# Shaping a nanobody against 8-oxo-dGTP diphosphatase

The starting design is a nanobody that sits against a gammaproteobacterial 8-oxo-dGTP diphosphatase, mainly through its CDR3 loop.

Target sequence: MKQVDVAVGIIKRESQTYICKRPEDKHQGGLWEFPGGKIEVGESVAQALSRELHEEVAIRVHSTEEFMRIEHDYGDKHVCLHIHTVADFSGEPHGAEGQQGAWVDIAALNDYAFPEANVAIINKLLEQS

Starting design: EVQLVESGGGLVQPGGSLTLSCAASGFTSKNLMMAWYRQAPGKKRELVAYITSSGRRNYMKSVKGRFTISRDNAKNSVYLQMNSLRAEDTAVYYCAAPMFSPIGGYWGQGTLVTVSS

The two are predicted to dock like this:
């Protein structure tokens, strides 16, 4: 079973978070997600987030804080999501790879369709608000 | 090995009905969102309906009230009941288990639905 480690960034500003929607012509089009990507060999979670968030949403991450860790067993792989909050950044998030994005109220996250793995993130965010 | 296998596609007249089935193997689908996508010739693939692990359902506007997604966790299966079919519903229909995008997702090979008078 292959191990996959993914860094997930909860970009926060006040009571809002920035989420992304995959373009309709891409795999999993029509669903929203928190931005992030695979952690490369030798990277910390913060380093992976700095790299991925700059590429995806054009922000410069200054620091991150650990929020949660989620493990899922999919039939052919074991996935670990390393979720950090990102409240200390510069730049204005936008879809640098052509994806749609939006600032949304954390209280309204259940109005958006996410892949199942993101639901636990949303539940914890809602508990804290 | 992970598989999603669709069945139940075919030729149907406008106003008719079909039930699509999706059998999952190599993983347990009950804790995952499951979805149906479709792709008509020359068009982008589009999300038709999804069902969450808790049973919440959602539909694209053009099929709401005509299509119903359901799941049978004991059979590791997902279904799409399609009623009042229209020519515009002609497409290859794909069963999917969408995941966080760096991970990818599981997809079936598709089943063709043709609505023709």

In CDR3, F100 rests on target V6 and V8, while S101 hydrogen-bonds to target E33. CDR1 meets target Y74 and P115, and CDR2 reaches target E116. Numbering is sequential along each chain, and residues belong to the binder unless marked as the target's. All structures and binding outcomes here are computed predictions, not measurements.

## Design 1

P98 touches target Q28 and L31, F100 a patch including target V6 and V8, and P102 target V6 and G37. How is binding affected by P98→I, F100→L and P102→A?

Result: Positively, by prediction, and this becomes the running best. I98 adds target P115, L100 moves onto target L81, P115 and A117, and A102 keeps target G37. Better hydrophobic packing may explain the joint gain.

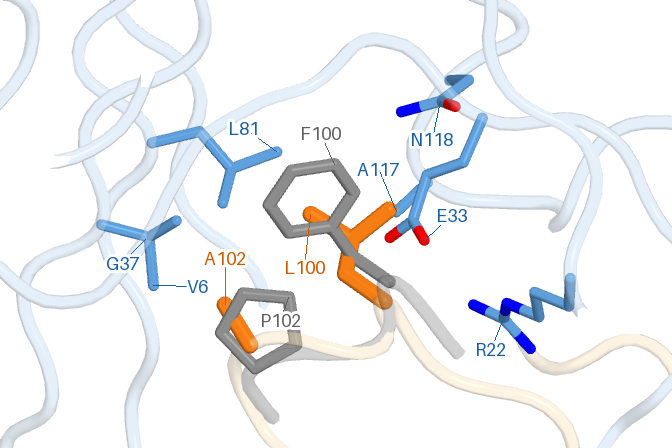
F100→L and P102→A near target V6, G37, L81 and A117, with old side chains gray, new ones orange and target residues blue. Here and below, any dashes link polar atoms that lie close in one sampled model; the text counts only contacts that most of the models share.

## Design 2

G26 grazes target D76, while S101 touches target R22 and bonds to target E33. Does G26→R with S101→Y improve on the running best?

Result: No, it is a predicted step backward. R26 finds no lasting partner. Y101 reaches target V6, V8 and N118, but these contacts probably fail to repay the lost bonds to target E33.

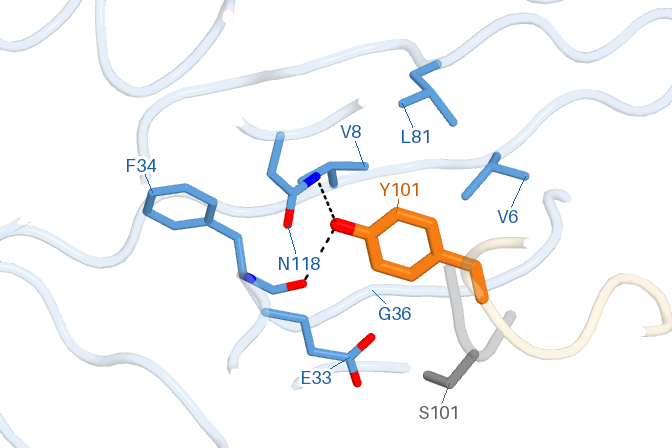
S101→Y with target V6, V8, E33 and N118.

## Design 3

R56 has no stable contact, S101 bonds to target E33, and G105 brushes target H27 and Q28. Do R56→L, S101→Y and G105→L enhance binding?

Result: No, they greatly reduce predicted binding. No reliable pose emerges, so contacts cannot explain the loss.

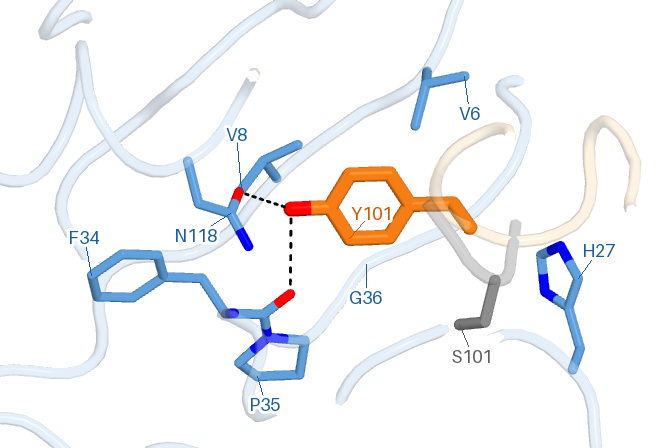
S101→Y with target V6, V8, F34 and N118.

## Design 4

F27 touches target D76, R56 is unengaged, A97 skims target Q28, and I103 lies against target V6 and V79. Are F27→H, R56→Y, A97→S and I103→D tolerated without loss of affinity?

Result: No, much predicted affinity is lost. The pose shifts, D103 forms a salt bridge with target K38, and S101 loses its backbone bond to target E33. A carboxylate probably replaces isoleucine poorly beside the target's valines.

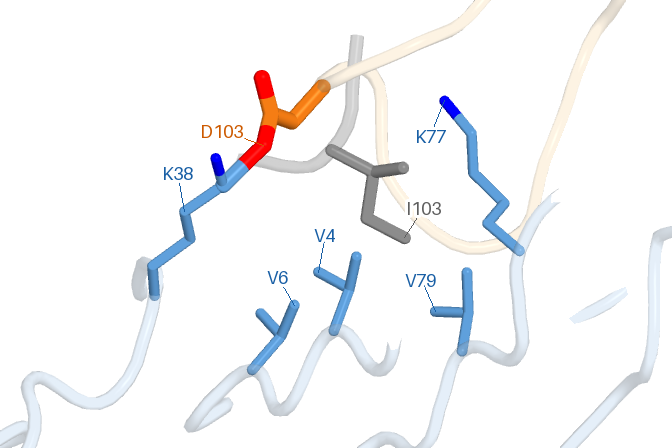
I103→D with target V6, K38 and V79.

## Design 5

G26 just reaches target D76, and I98 contacts target Q28, L31 and P115. Is complex formation favoured or disfavoured by G26→K and I98→L?

Result: Disfavoured, in the model. K26 stays peripheral, L98 loses target P115, and F27 leaves target D76. Leucine is similarly hydrophobic, so isoleucine's branching near the backbone may be what fits.

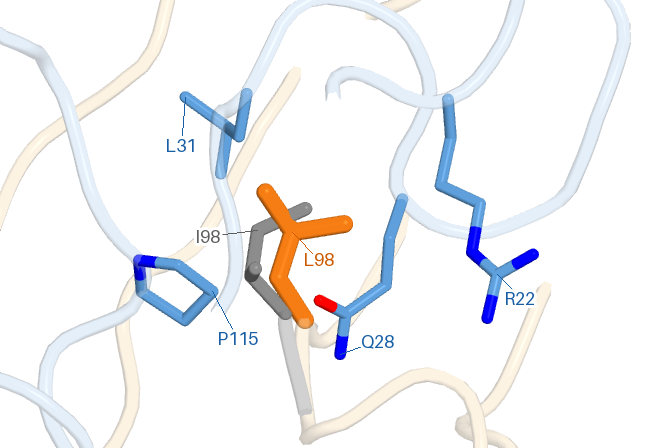
I98→L with target Q28, L31 and P115.

## Design 6

T28 shares a backbone hydrogen bond with target Y74, and G105 lightly meets target H27 and Q28. Would you expect T28→R and G105→D to help engage the target?

Result: Yes, they are predicted to help, and both join the running best. In a shifted pose, R28 keeps the backbone bond and adds a salt bridge to target D73, while D105 pairs with target R22. Complementary charges plausibly drive the gain.

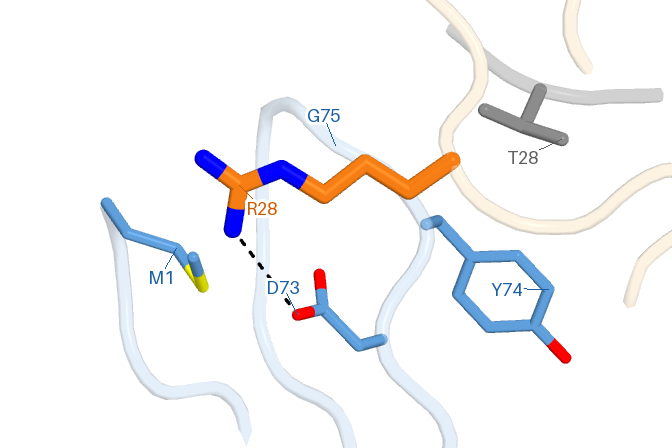
T28→R with target D73, Y74 and G75.

## Design 7

I98 rests on target L31 and P115, and S101 bonds to target E33. How is binding affected by I98→P and S101→Y?

Result: Very negatively, by prediction. The pose moves, P98 misses target P115, and Y101 trades target E33 for bonds to target F34 and N118. Giving up two anchors together may explain the size of the drop.

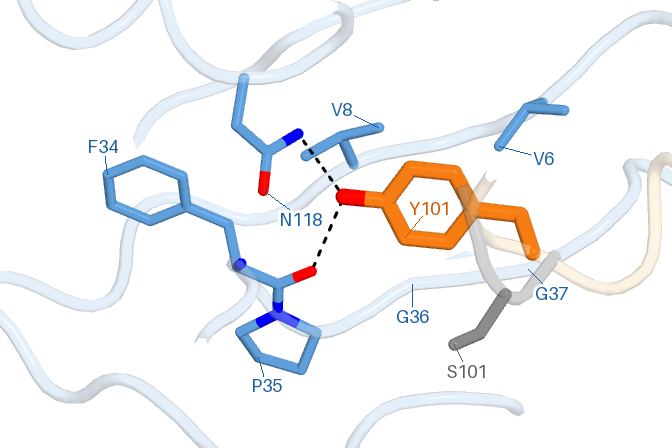
S101→Y with target V6, V8, F34 and N118.

## Design 8

N31 grazes target E116, L32 touches target Y74, and Y50 meets target L31 and A113. Do N31→K, L32→R and Y50→W improve on the running best?

Result: No, predicted binding is on par, and the mutations are not kept. K31 reaches target Y74 and R32 forms a salt bridge with target D76. However, V2 and Y106 stop packing against that aspartate and W50 loses target L31, so gains and losses may cancel.

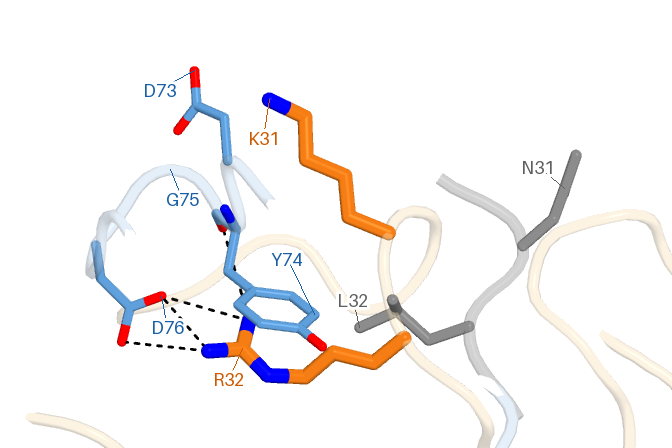
L32→R and N31→K with target Y74 and D76.

## Design 9

I98 contacts target L31 and P115, S101 target E33, A102 target V6 and G37, and D105 target R22. Do I98→P, S101→P, A102→P and D105→G enhance binding?

Result: No, modelled binding falls sharply, leaving no trustworthy pose. Prolines restrict the backbone and lack its hydrogen-bond donor, so they may distort CDR3, while glycine cannot form a salt bridge.

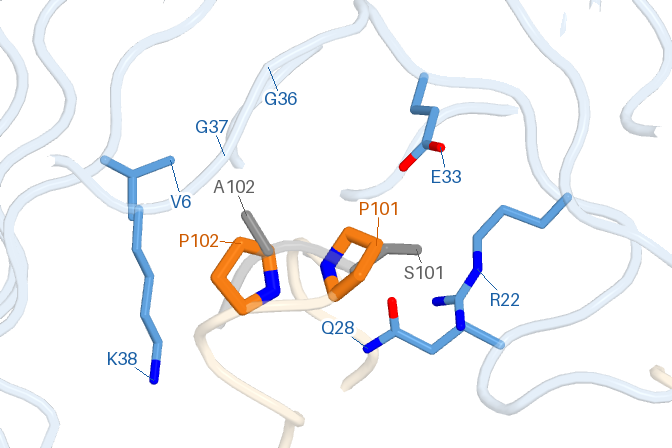
S101→P and A102→P with target V6, E33 and G37.

## Design 10

S29 bonds to the backbone of target D73, and A102 sits against target V6 and G37. Are S29→R and A102→L tolerated without loss of affinity?

Result: No, predicted affinity drops. R29 bonds to target H72 instead, and L102 exchanges target G37 for target G36. Leucine may be too bulky here, though the contacts give no clear cause.

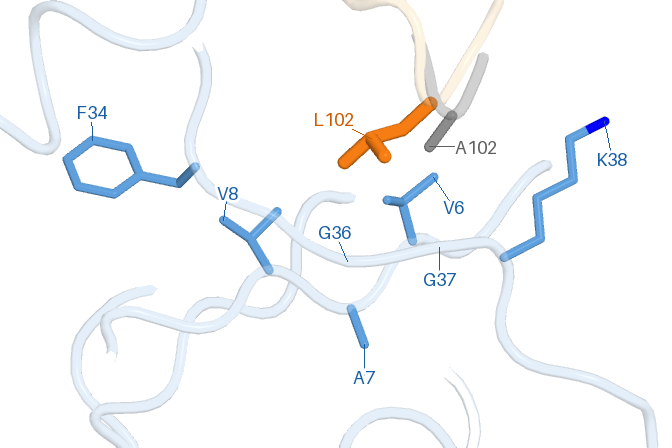
A102→L with target V6, G36 and G37.

## Design 11

L32 leans on target Y74, and I103 on target V6 and V79. Is complex formation favoured or disfavoured by L32→A and I103→Q?

Result: Strongly disfavoured, in the model. A32 still touches target Y74, but Q103 makes no lasting contact. L100 also loses target P115, and S101 its bonds to target E33, suggesting that polar glutamine unseats the loop.

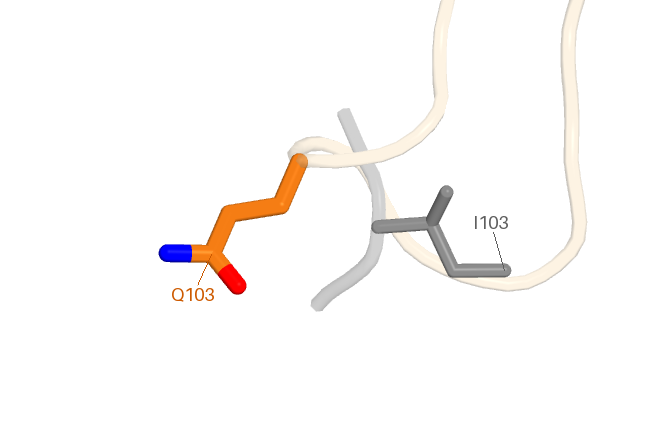
I103→Q, with the old binder laid onto the new pose and no target residue close enough to draw.

## Design 12

N31 brushes target E116, while I98 covers target L31 and P115. Would you expect N31→D and I98→L to help engage the target?

Result: No, they are predicted to hinder engagement. D31 has no steady partner, L98 only skims the target, and L100 loses target P115. This echoes the packing loss in design 5, although repulsion between D31 and target E116 could contribute.

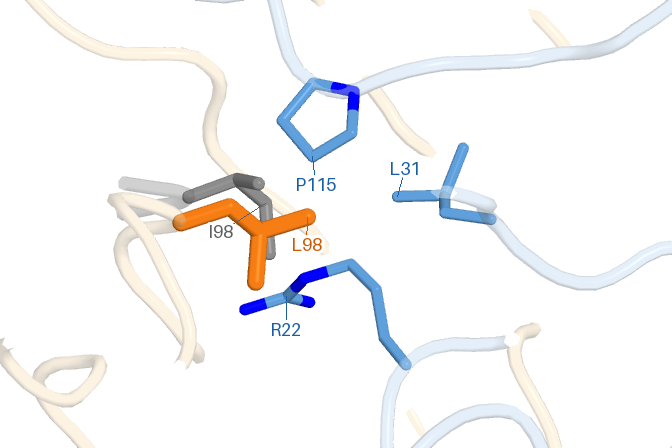
I98→L with target R22, L31 and P115.

## Design 13

S29, L32 and M99 all touch target Y74, S29 also bonds to target D73, and S101 bonds to target E33. How is binding affected by S29→F, L32→A, M99→L and S101→K?

Result: Positively, by prediction, and all four enter the running best. F29 disengages, while A32 and L99 retain target Y74. Unlike tyrosine, K101 preserves the backbone bond to target E33, and it adds salt bridges to target E56 and E97. Its flexible, positive side chain likely suits this acidic cluster, though its contribution is not isolated.

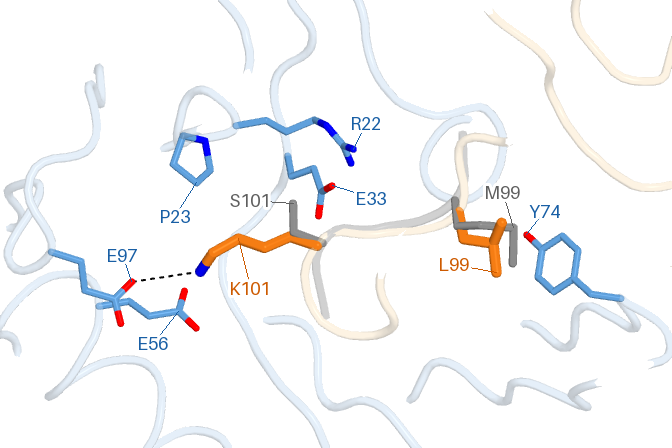
S101→K and M99→L with target E33, E56, Y74 and E97.

## Design 14

G26 skims target D76, R28 pairs with target D73, T52 touches target E116, and I103 meets target V6, K77 and V79. Do G26→R, R28→F, T52→K and I103→L improve on the running best?

Result: No, they are a predicted step backward. R26 and K52 make only glancing contact, F28 keeps its packing but loses the salt bridge, and L103 trades target K77 for target V4. The missing charge pair and altered packing may both matter.

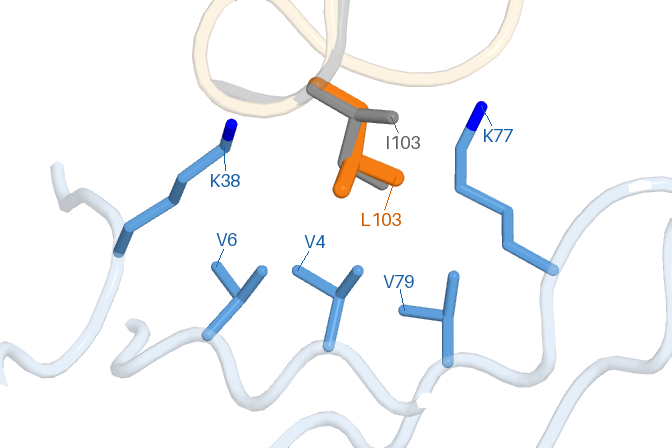
I103→L with target V4, V6, K77 and V79.

## Design 15

M33 lies on target L31, P115 and E116, S54 grazes target E116, and I103 contacts target V6, K77 and V79. Do M33→N, S54→V and I103→L enhance binding?

Result: No, they greatly reduce predicted binding. Short, polar asparagine may forfeit methionine's packing, but without a dependable pose the cause remains open.

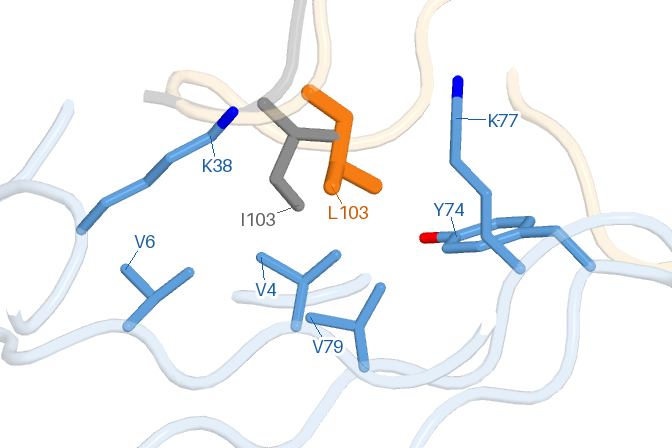
I103→L with target V6, K77 and V79.

## What this target wants

Design 13 is the overall best, combining the mutations of designs 1, 6 and 13. It is predicted to bind far better than the start, with a confidently modelled interface.

Final design: EVQLVESGGGLVQPGGSLTLSCAASGFRFKNAMMAWYRQAPGKKRELVAYITSSGRRNYMKSVKGRFTISRDNAKNSVYLQMNSLRAEDTAVYYCAAILLKAIGDYWGQGTLVTVSS

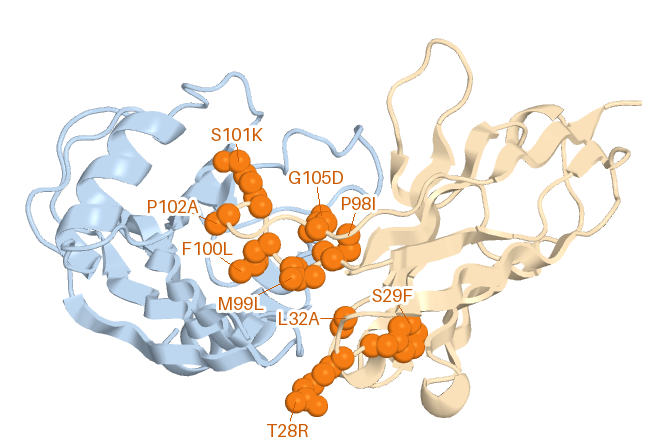
The final complex, with the target pale blue, the binder pale orange and side chains that differ from the start as orange spheres.

Because mutations always come in groups, preferences at single positions are inferences. The predictions favour a CDR3 with well-fitted aliphatic side chains: I98 on target L31 and P115, L100 on target L81, P115 and A117, a small A102 by target G37, and I103 on target V6 and V79. M33 extends this packing, and S53 hydrogen-bonds to target E116.

Around that core they favour complementary charges: R28 for target D73, D105 for target R22, and K101 for target E56 and E97, with its backbone bond to target E33 intact.

They disfavour designs with tyrosine at 101, leucine or proline at 98, bulky leucine at 102, or a proline-rich CDR3. Every replacement of I103 accompanies a predicted loss, as does asparagine at 33, and positive charge at 26 finds no firm partner.